Substitutions in a minibinder against a YhcH/YjgK/YiaL family protein

The target is a YhcH/YjgK/YiaL family protein from a Clostridiales bacterium.

Target sequence: MIKDKVTYSALYEGVNPGFPAAFAFLKEALSEKKEIGRYELGGGVFALVQSYDTKPEEACKIEAHKKYIDIQCVLKGKELFGVADLSTQTLYEDKFEEKDVAFYHGAVDLLTLTDGDFIVVFPEDAHRPQQGDGSHVEKVVVKVPVL

Starting binder: QPIYRAVIAFDKNDPNKFKAYVLHLNEAIEEFLKELEEKFGLKRKYDEETDEGEPFGPGRASKEEILKVVEKFSDKIKSVKVKENSIVVTFKQ

Here is the predicted structure of the unmutated complex.
């Protein structure tokens, strides 16, 4: 996984052909308000602009994806974001075919995401998003195809 | 096995205003949510796509009132954890 500020995203554009478009969208979303919804960025890359109230730890699920890399960025607010190596997790629900997601039990390390922080999670990274104290978050999730 | 859990989260600024989060639905949790709707006005805005994290609510009740309802379901409950601003109810399979 990669965690950094969008201001340093140029360091990571070589990781995948879809990353330049993903980070260009994140910079745009940080500088001007985007409406909630789905945005097609080309090459099978798409962004989900979301807003929600953060929730207690016990209401959060540990998940992973196979077909897409997630680039998640907080536009405004604070979210606690759990991460772990997928090899340390125990699968309990497999929805990869229908939804490109599966759910796991395990321990995670908590990271803090605030305005302009992004995290990249690859298929080998389990993640548990949306944790907090009930405060409001504006977020982008960019889905980048795995090659 | 999935964890069958309802998390009752109270608003920091209005201690009797709550939302309910559900990790996985089963019959016991559906009955529990129905009781919260009937007694405390919990709004059931549930969509199949949203059983993955969208809250039910809001509703209005104190912790004590929620715990009385939890007690009625005690034969279906594995554990109850009471926190400062939440009640975590884990149900039996």
């Amino acid at each position: 996984m990669i965690k950094d500020k969008v201001t340093y995203s140029a360091l990571y554009e070589g990781v995948n052909p879809g990353f330049p478009a993903a980070f260009a969208f994140l910079k745009e979303a940080l500088s001007e308000k985007k409406e909630i919804g789905r945005y097609e960025l080309g090459g099978g890359v798409f962004a989900l602009v979301q807003s929600y109230d953060t929730k207690p730890e016990e209401a959060c699920k540990i998940e992973a994806h196979k077909k897409y890399i997630d680039i998640q960025c907080v536009l405004k607010g604070k979210e606690l974001f759990g991460v772990a190596d997928l090899s340390t997790q125990t699968l309990y629900e497999d929805k990869f075919e229908e939804k490109d997601v599966a759910f796991y039990h395990g321990a995670v390390d908590l990271l803090t995401l605030t305005d302009g922080d992004f995290i990249v999670v690859f298929p080998e990274d389990a993640h548990r998003p949306q944790q907090g104290d009930g405060s409001h978050v504006e977020k982008v999730v960019v889905k980048v195809p795995v090659l | 096995q999935p964890i069958y859990r309802a998390v009752i989260a109270f608003d920091k600024n209005d201690p009797n205003k709550f939302k309910a989060y559900v990790l996985h639905l089963n019959e016991a949790i559906e009955e529990f949510l129905k009781e919260l709707e009937e007694k405390f006005g919990l709004k059931r805005k549930y969509d199949e796509e949203t059983d993955e994290g969208e809250p039910f609510g809001p509703g209005r009740a104190s912790k004590e009132e929620i715990l009385k309802v939890v007690e009625k379901f005690s034969d279906k409950i594995k554990s109850v954890k009471v926190k400062e601003n939440s009640i975590v109810v884990t149900f039996k399979q």

All structures and binding outcomes here were predicted computationally, not measured.

The first design, L23V, left computed binding about level with the starting binder. In the binder's second strand, Leu23 had packed against target Ala59 and Lys61 and made a backbone hydrogen bond to the latter. The smaller valine kept all of this, and binder Asp51 gained a salt bridge to Lys61. The starting binder remained the incumbent.

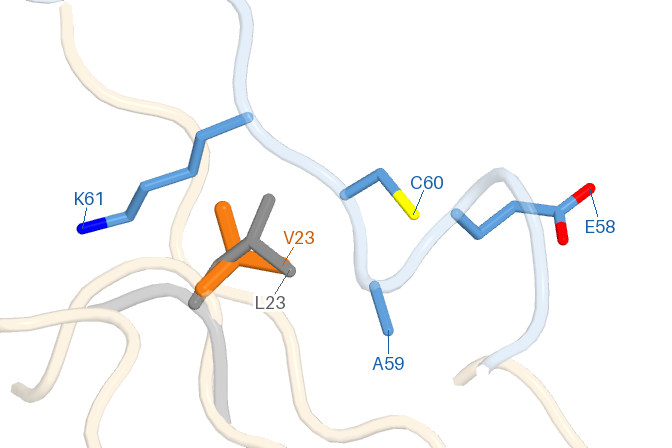
L23V beside target Glu58, Ala59, Cys60 and Lys61, with the old side chain in gray, the new one in orange and target residues in blue. Only one of the repeated predictions is pictured each time, with dashes for its possible hydrogen bonds; some don't hold up in repeat predictions, and the text doesn't count them.

K19R, in the same strand, was predicted to diminish binding and was dropped. Lys19 had formed a salt bridge with target Asp53, whereas arginine found no stable partner despite keeping the positive charge. The bridge from binder Lys81 to target Glu58 also disappeared.

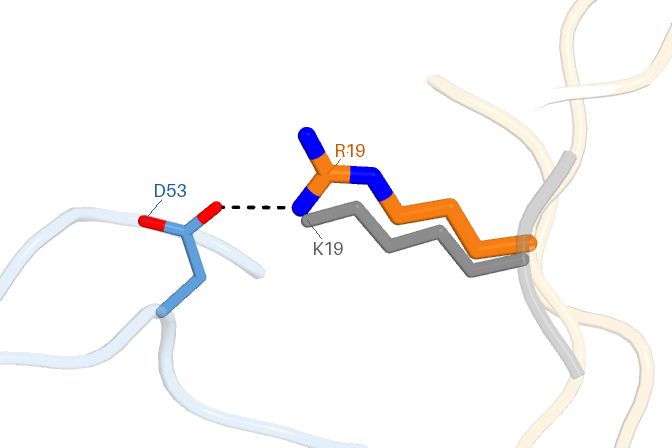
K19R and target Asp53.

With I3V+G53A, the modelled interaction was essentially unchanged, and the incumbent stayed. Both positions lie in binder loops. Ile3 had rested against target His105, which the shorter valine only grazed, and alanine lost the backbone hydrogen bond from Gly53 to target Lys55. The Lys81 bridge went too, so these contacts seemed dispensable.

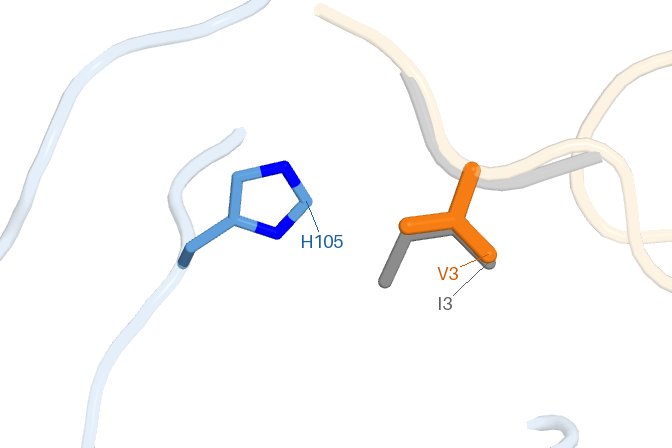
I3V and target His105.

I3F+K19L was predicted to bind about as well as the incumbent and was not kept. Phenylalanine packed on target His105 as isoleucine had. Leucine could not replace the salt bridge to target Asp53, and binder Leu23 lost its packing on target Lys61. Either the phenylalanine compensated or that bridge was not essential; the pair could not distinguish these possibilities.

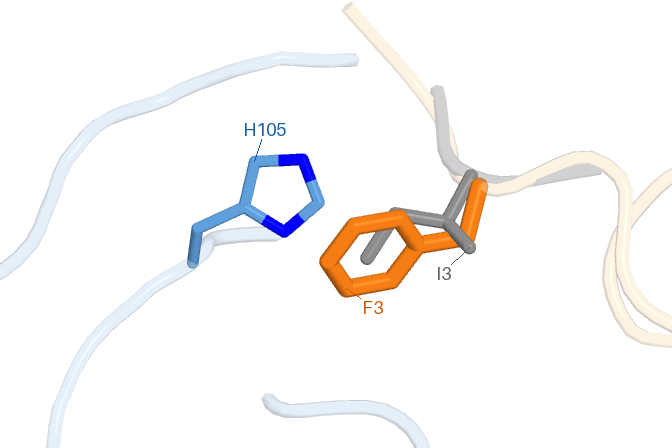
I3F and target His105.

Q1P made no appreciable difference to computed binding and was set aside. The binder's first residue hydrogen-bonded to target His105 through its backbone, and proline preserved that bond, which probably explains why the side chain mattered little.

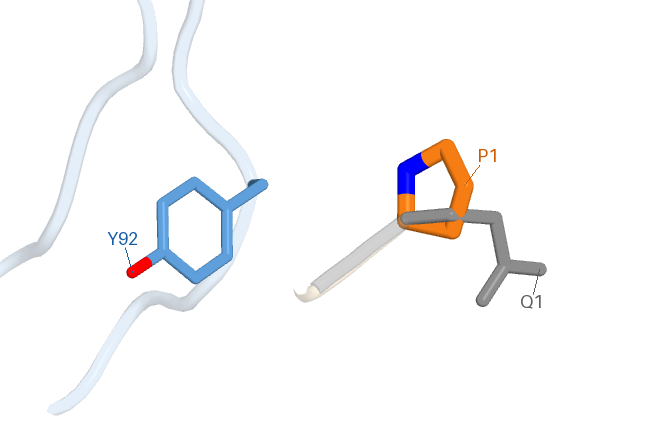
Q1P and target Tyr92.

Computed binding went down with K19Q, which was discarded. Neutral glutamine made no lasting target contact in place of the salt bridge to target Asp53, and the binder's Lys81 bridge was again lost. Both single replacements thus favored lysine, perhaps for its combination of charge and reach, although the leucine pair showed that losing it did not always carry a net cost.

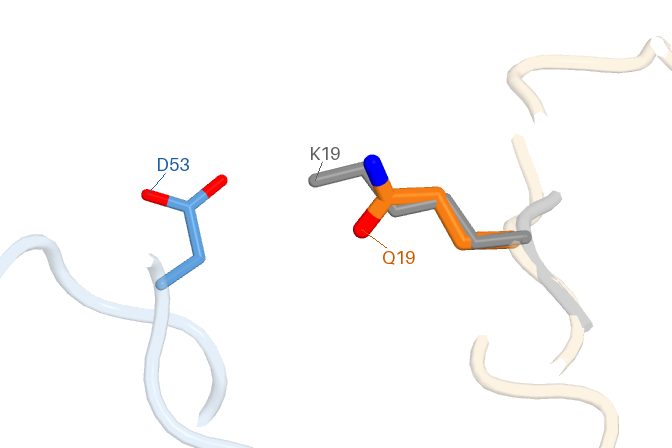
K19Q and target Asp53.

For E52W, in a binder loop, the modelled interaction held steady. Glu52 had only brushed target Lys61, Lys95 and Phe103. Tryptophan packed against target Glu63 and made a backbone hydrogen bond to target Lys55, while the binder's Lys81 bridge dropped out. The new contacts brought no net benefit, so the incumbent stood.

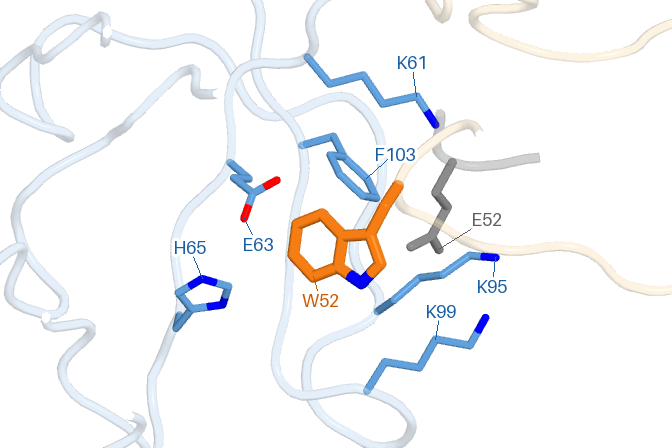
E52W among target Lys61, Glu63, His65, Lys95, Lys99 and Phe103.

K19N+K83Y was predicted to bind far worse and was rejected. Lys19 and Lys83, the latter in the binder's fourth strand, had formed salt bridges with target Asp53 and Glu58, respectively. No reliable binding arrangement emerged, so the new contacts could not be read. Removing two positive charges facing acidic residues was a plausible cause, but neither substitution could be blamed individually.

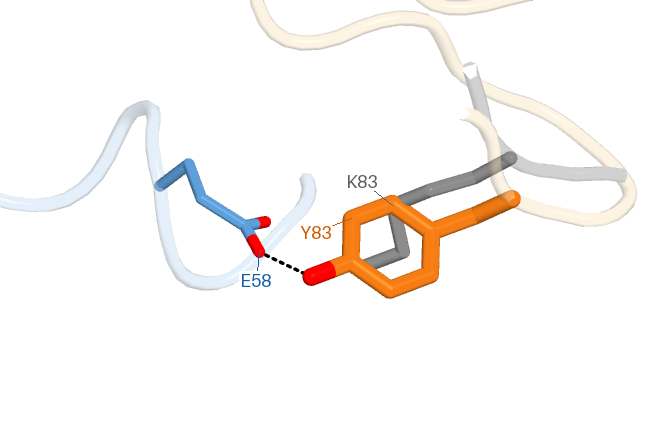
K83Y and target Glu58.

V7Y+H24D made the modelled interaction much weaker and was also dropped. Val7, in the binder's first strand, had nestled against target Pro56, Glu58 and Ala59, while His24, in a loop, had packed on target Tyr92. The complex could not be modelled with confidence. Tyrosine may have been too bulky for valine's space, or aspartate may have been repelled by nearby target Glu93.

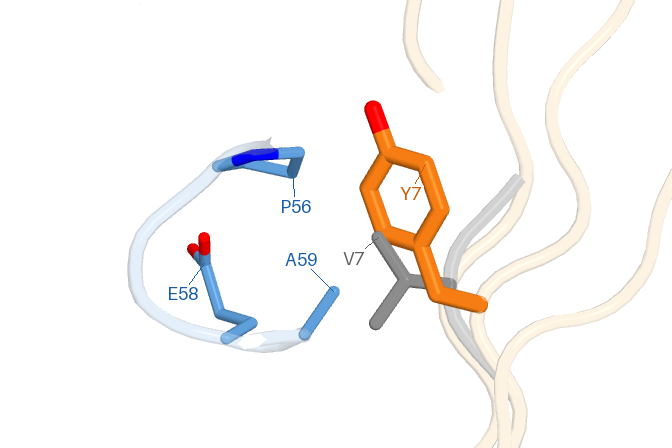
V7Y with target Pro56, Glu58 and Ala59.

G53D+T90N was predicted to boost binding and became the incumbent. In this model, the binder's new Asp53 only skimmed target Lys55, giving up glycine's backbone hydrogen bond. Position 90, in the fifth strand, had no persistent target contact as either threonine or asparagine. Binder Lys83 gained packing on target Glu58, while Lys81 lost its bridge there. An acid near Lys55 made electrostatic sense, but the contacts did not clearly explain the gain, and neither substitution was tested alone.

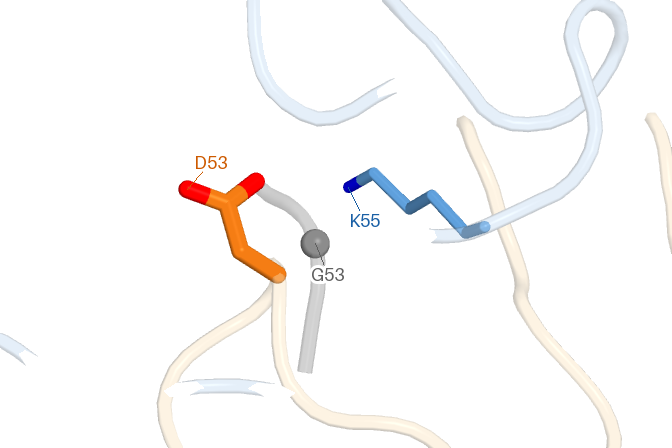
G53D and target Lys55.

Adding I3P made computed binding go up, and this design took over as the incumbent. Where isoleucine had packed only on target His105, proline lay against both His105 and Tyr92. Proline rings often pack well on aromatic side chains, and a second proline after binder Pro2 may also have stiffened the loop. Reaching Tyr92 set it apart from the valine and phenylalanine tried earlier.

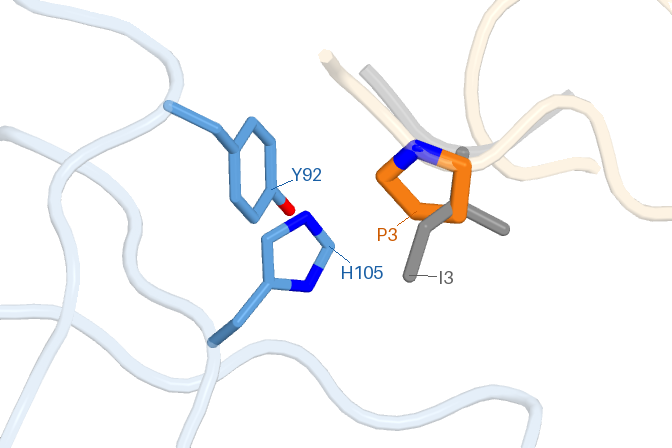
I3P with target Tyr92 and His105.

H24N+F56L was predicted to bind much like the new incumbent and was not adopted. In the incumbent, binder His24 packed on target Tyr92 and hydrogen-bonded to Glu93; asparagine retained only a slight touch on Glu93. Position 56, in the binder's third strand, made no consistent target contact with either side chain. The bridge from binder Lys81 to target Glu58 returned.

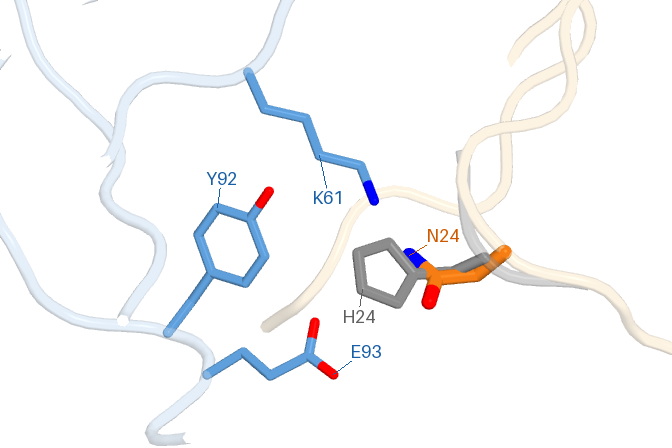
H24N from H24N+F56L, with target Lys61, Tyr92 and Glu93.

H24N alone likewise left computed binding about where it was, and the incumbent stayed. Asparagine made only marginal contact with target Tyr92 and Glu93. Histidine's packing and hydrogen bond therefore seemed to contribute little, and F56L had apparently not been masking a loss.

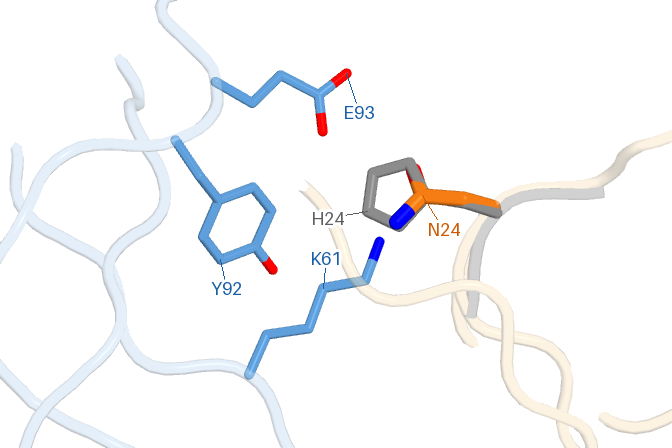
H24N as a single substitution, with target Lys61, Tyr92 and Glu93.

The modelled interaction got weaker with P2L+V88S, so neither was carried forward. Leucine still packed on target Tyr92 from the binder's opening loop, and serine still packed on target Glu58 from the fifth strand. Binder Lys81 and Lys83 even gained salt bridges to target Glu58 and Glu57, respectively, and binder Ser86 gained packing on target Pro56. The contacts did not account for the decline; lost proline rigidity or serine's poorer fit to a strand might have.

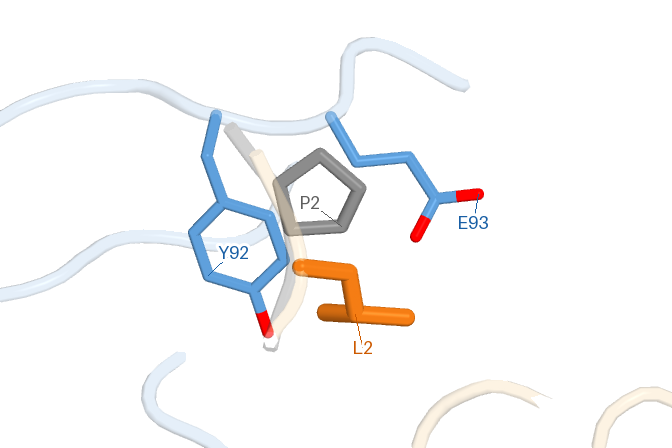
P2L with target Tyr92 and Glu93.

D53T had little effect on computed binding and did not displace the incumbent. In the incumbent's model, binder Asp53 now formed a salt bridge with target Lys55, which threonine hardly reached. Losing that bridge at no clear cost suggested that the charge alone had not driven the gain from G53D+T90N.

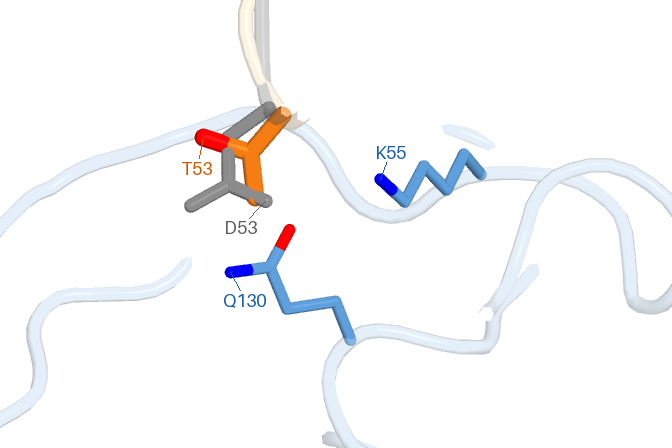
D53T with target Lys55 and Gln130.

R5H was predicted to diminish binding and was not kept. From the binder's first strand, Arg5 had packed along target Glu58 and hydrogen-bonded to its backbone. Histidine, shorter and mostly uncharged, scarcely touched that residue. The site probably needed arginine's length to deliver a hydrogen bond donor.

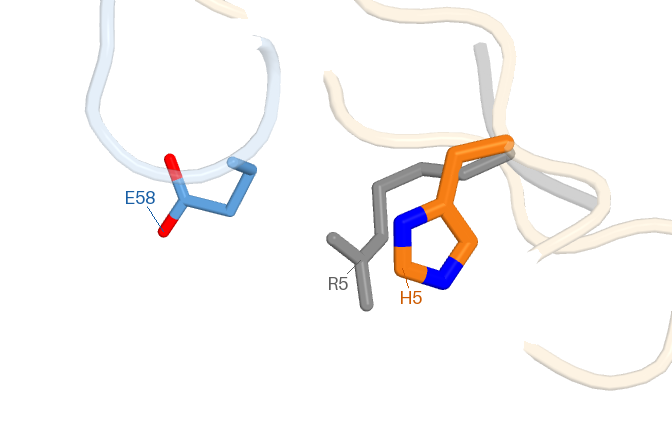
R5H and target Glu58.

The best design overall carried I3P+G53D+T90N. It was predicted to bind far better than the starting binder, with a confidently modelled interface.

Final binder: QPPYRAVIAFDKNDPNKFKAYVLHLNEAIEEFLKELEEKFGLKRKYDEETDEDEPFGPGRASKEEILKVVEKFSDKIKSVKVKENSIVVNFKQ

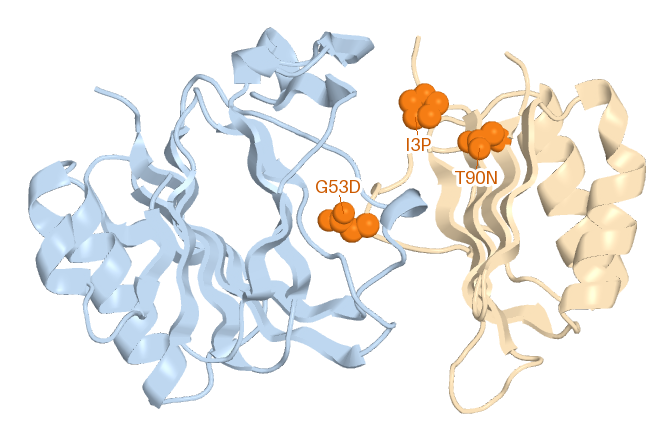
The whole final complex, with the target in pale blue, the binder in pale orange and side chains that differ from the start as orange spheres.

For this target, the predictions favored a binder that covers the stretch from Lys55 to Lys61 with nonpolar surface. Binder Val7, Ala9, Tyr21 and Leu23 did this around target Pro56 and Ala59, with valine also acceptable at 23. Long, positively charged side chains suited the neighboring acids: binder Arg5 and Lys83 at target Glu58, and Lys19 at target Asp53. Binder Lys12 also paired with target Asp133, though it was never varied. At target Tyr92 and His105, the predictions favored prolines at binder positions 2 and 3, with direct evidence for Pro3.

Binder positions 1, 24, 52 and 53 tolerated some change, and the Lys81 bridge came and went without tracking the outcome. Asp53 and Asn90 were favored as a pair, although threonine served about equally at 53. The predictions argued against shortening Arg5 to histidine, replacing Lys19 with arginine or glutamine, and the combinations K19N+K83Y, V7Y+H24D and P2L+V88S.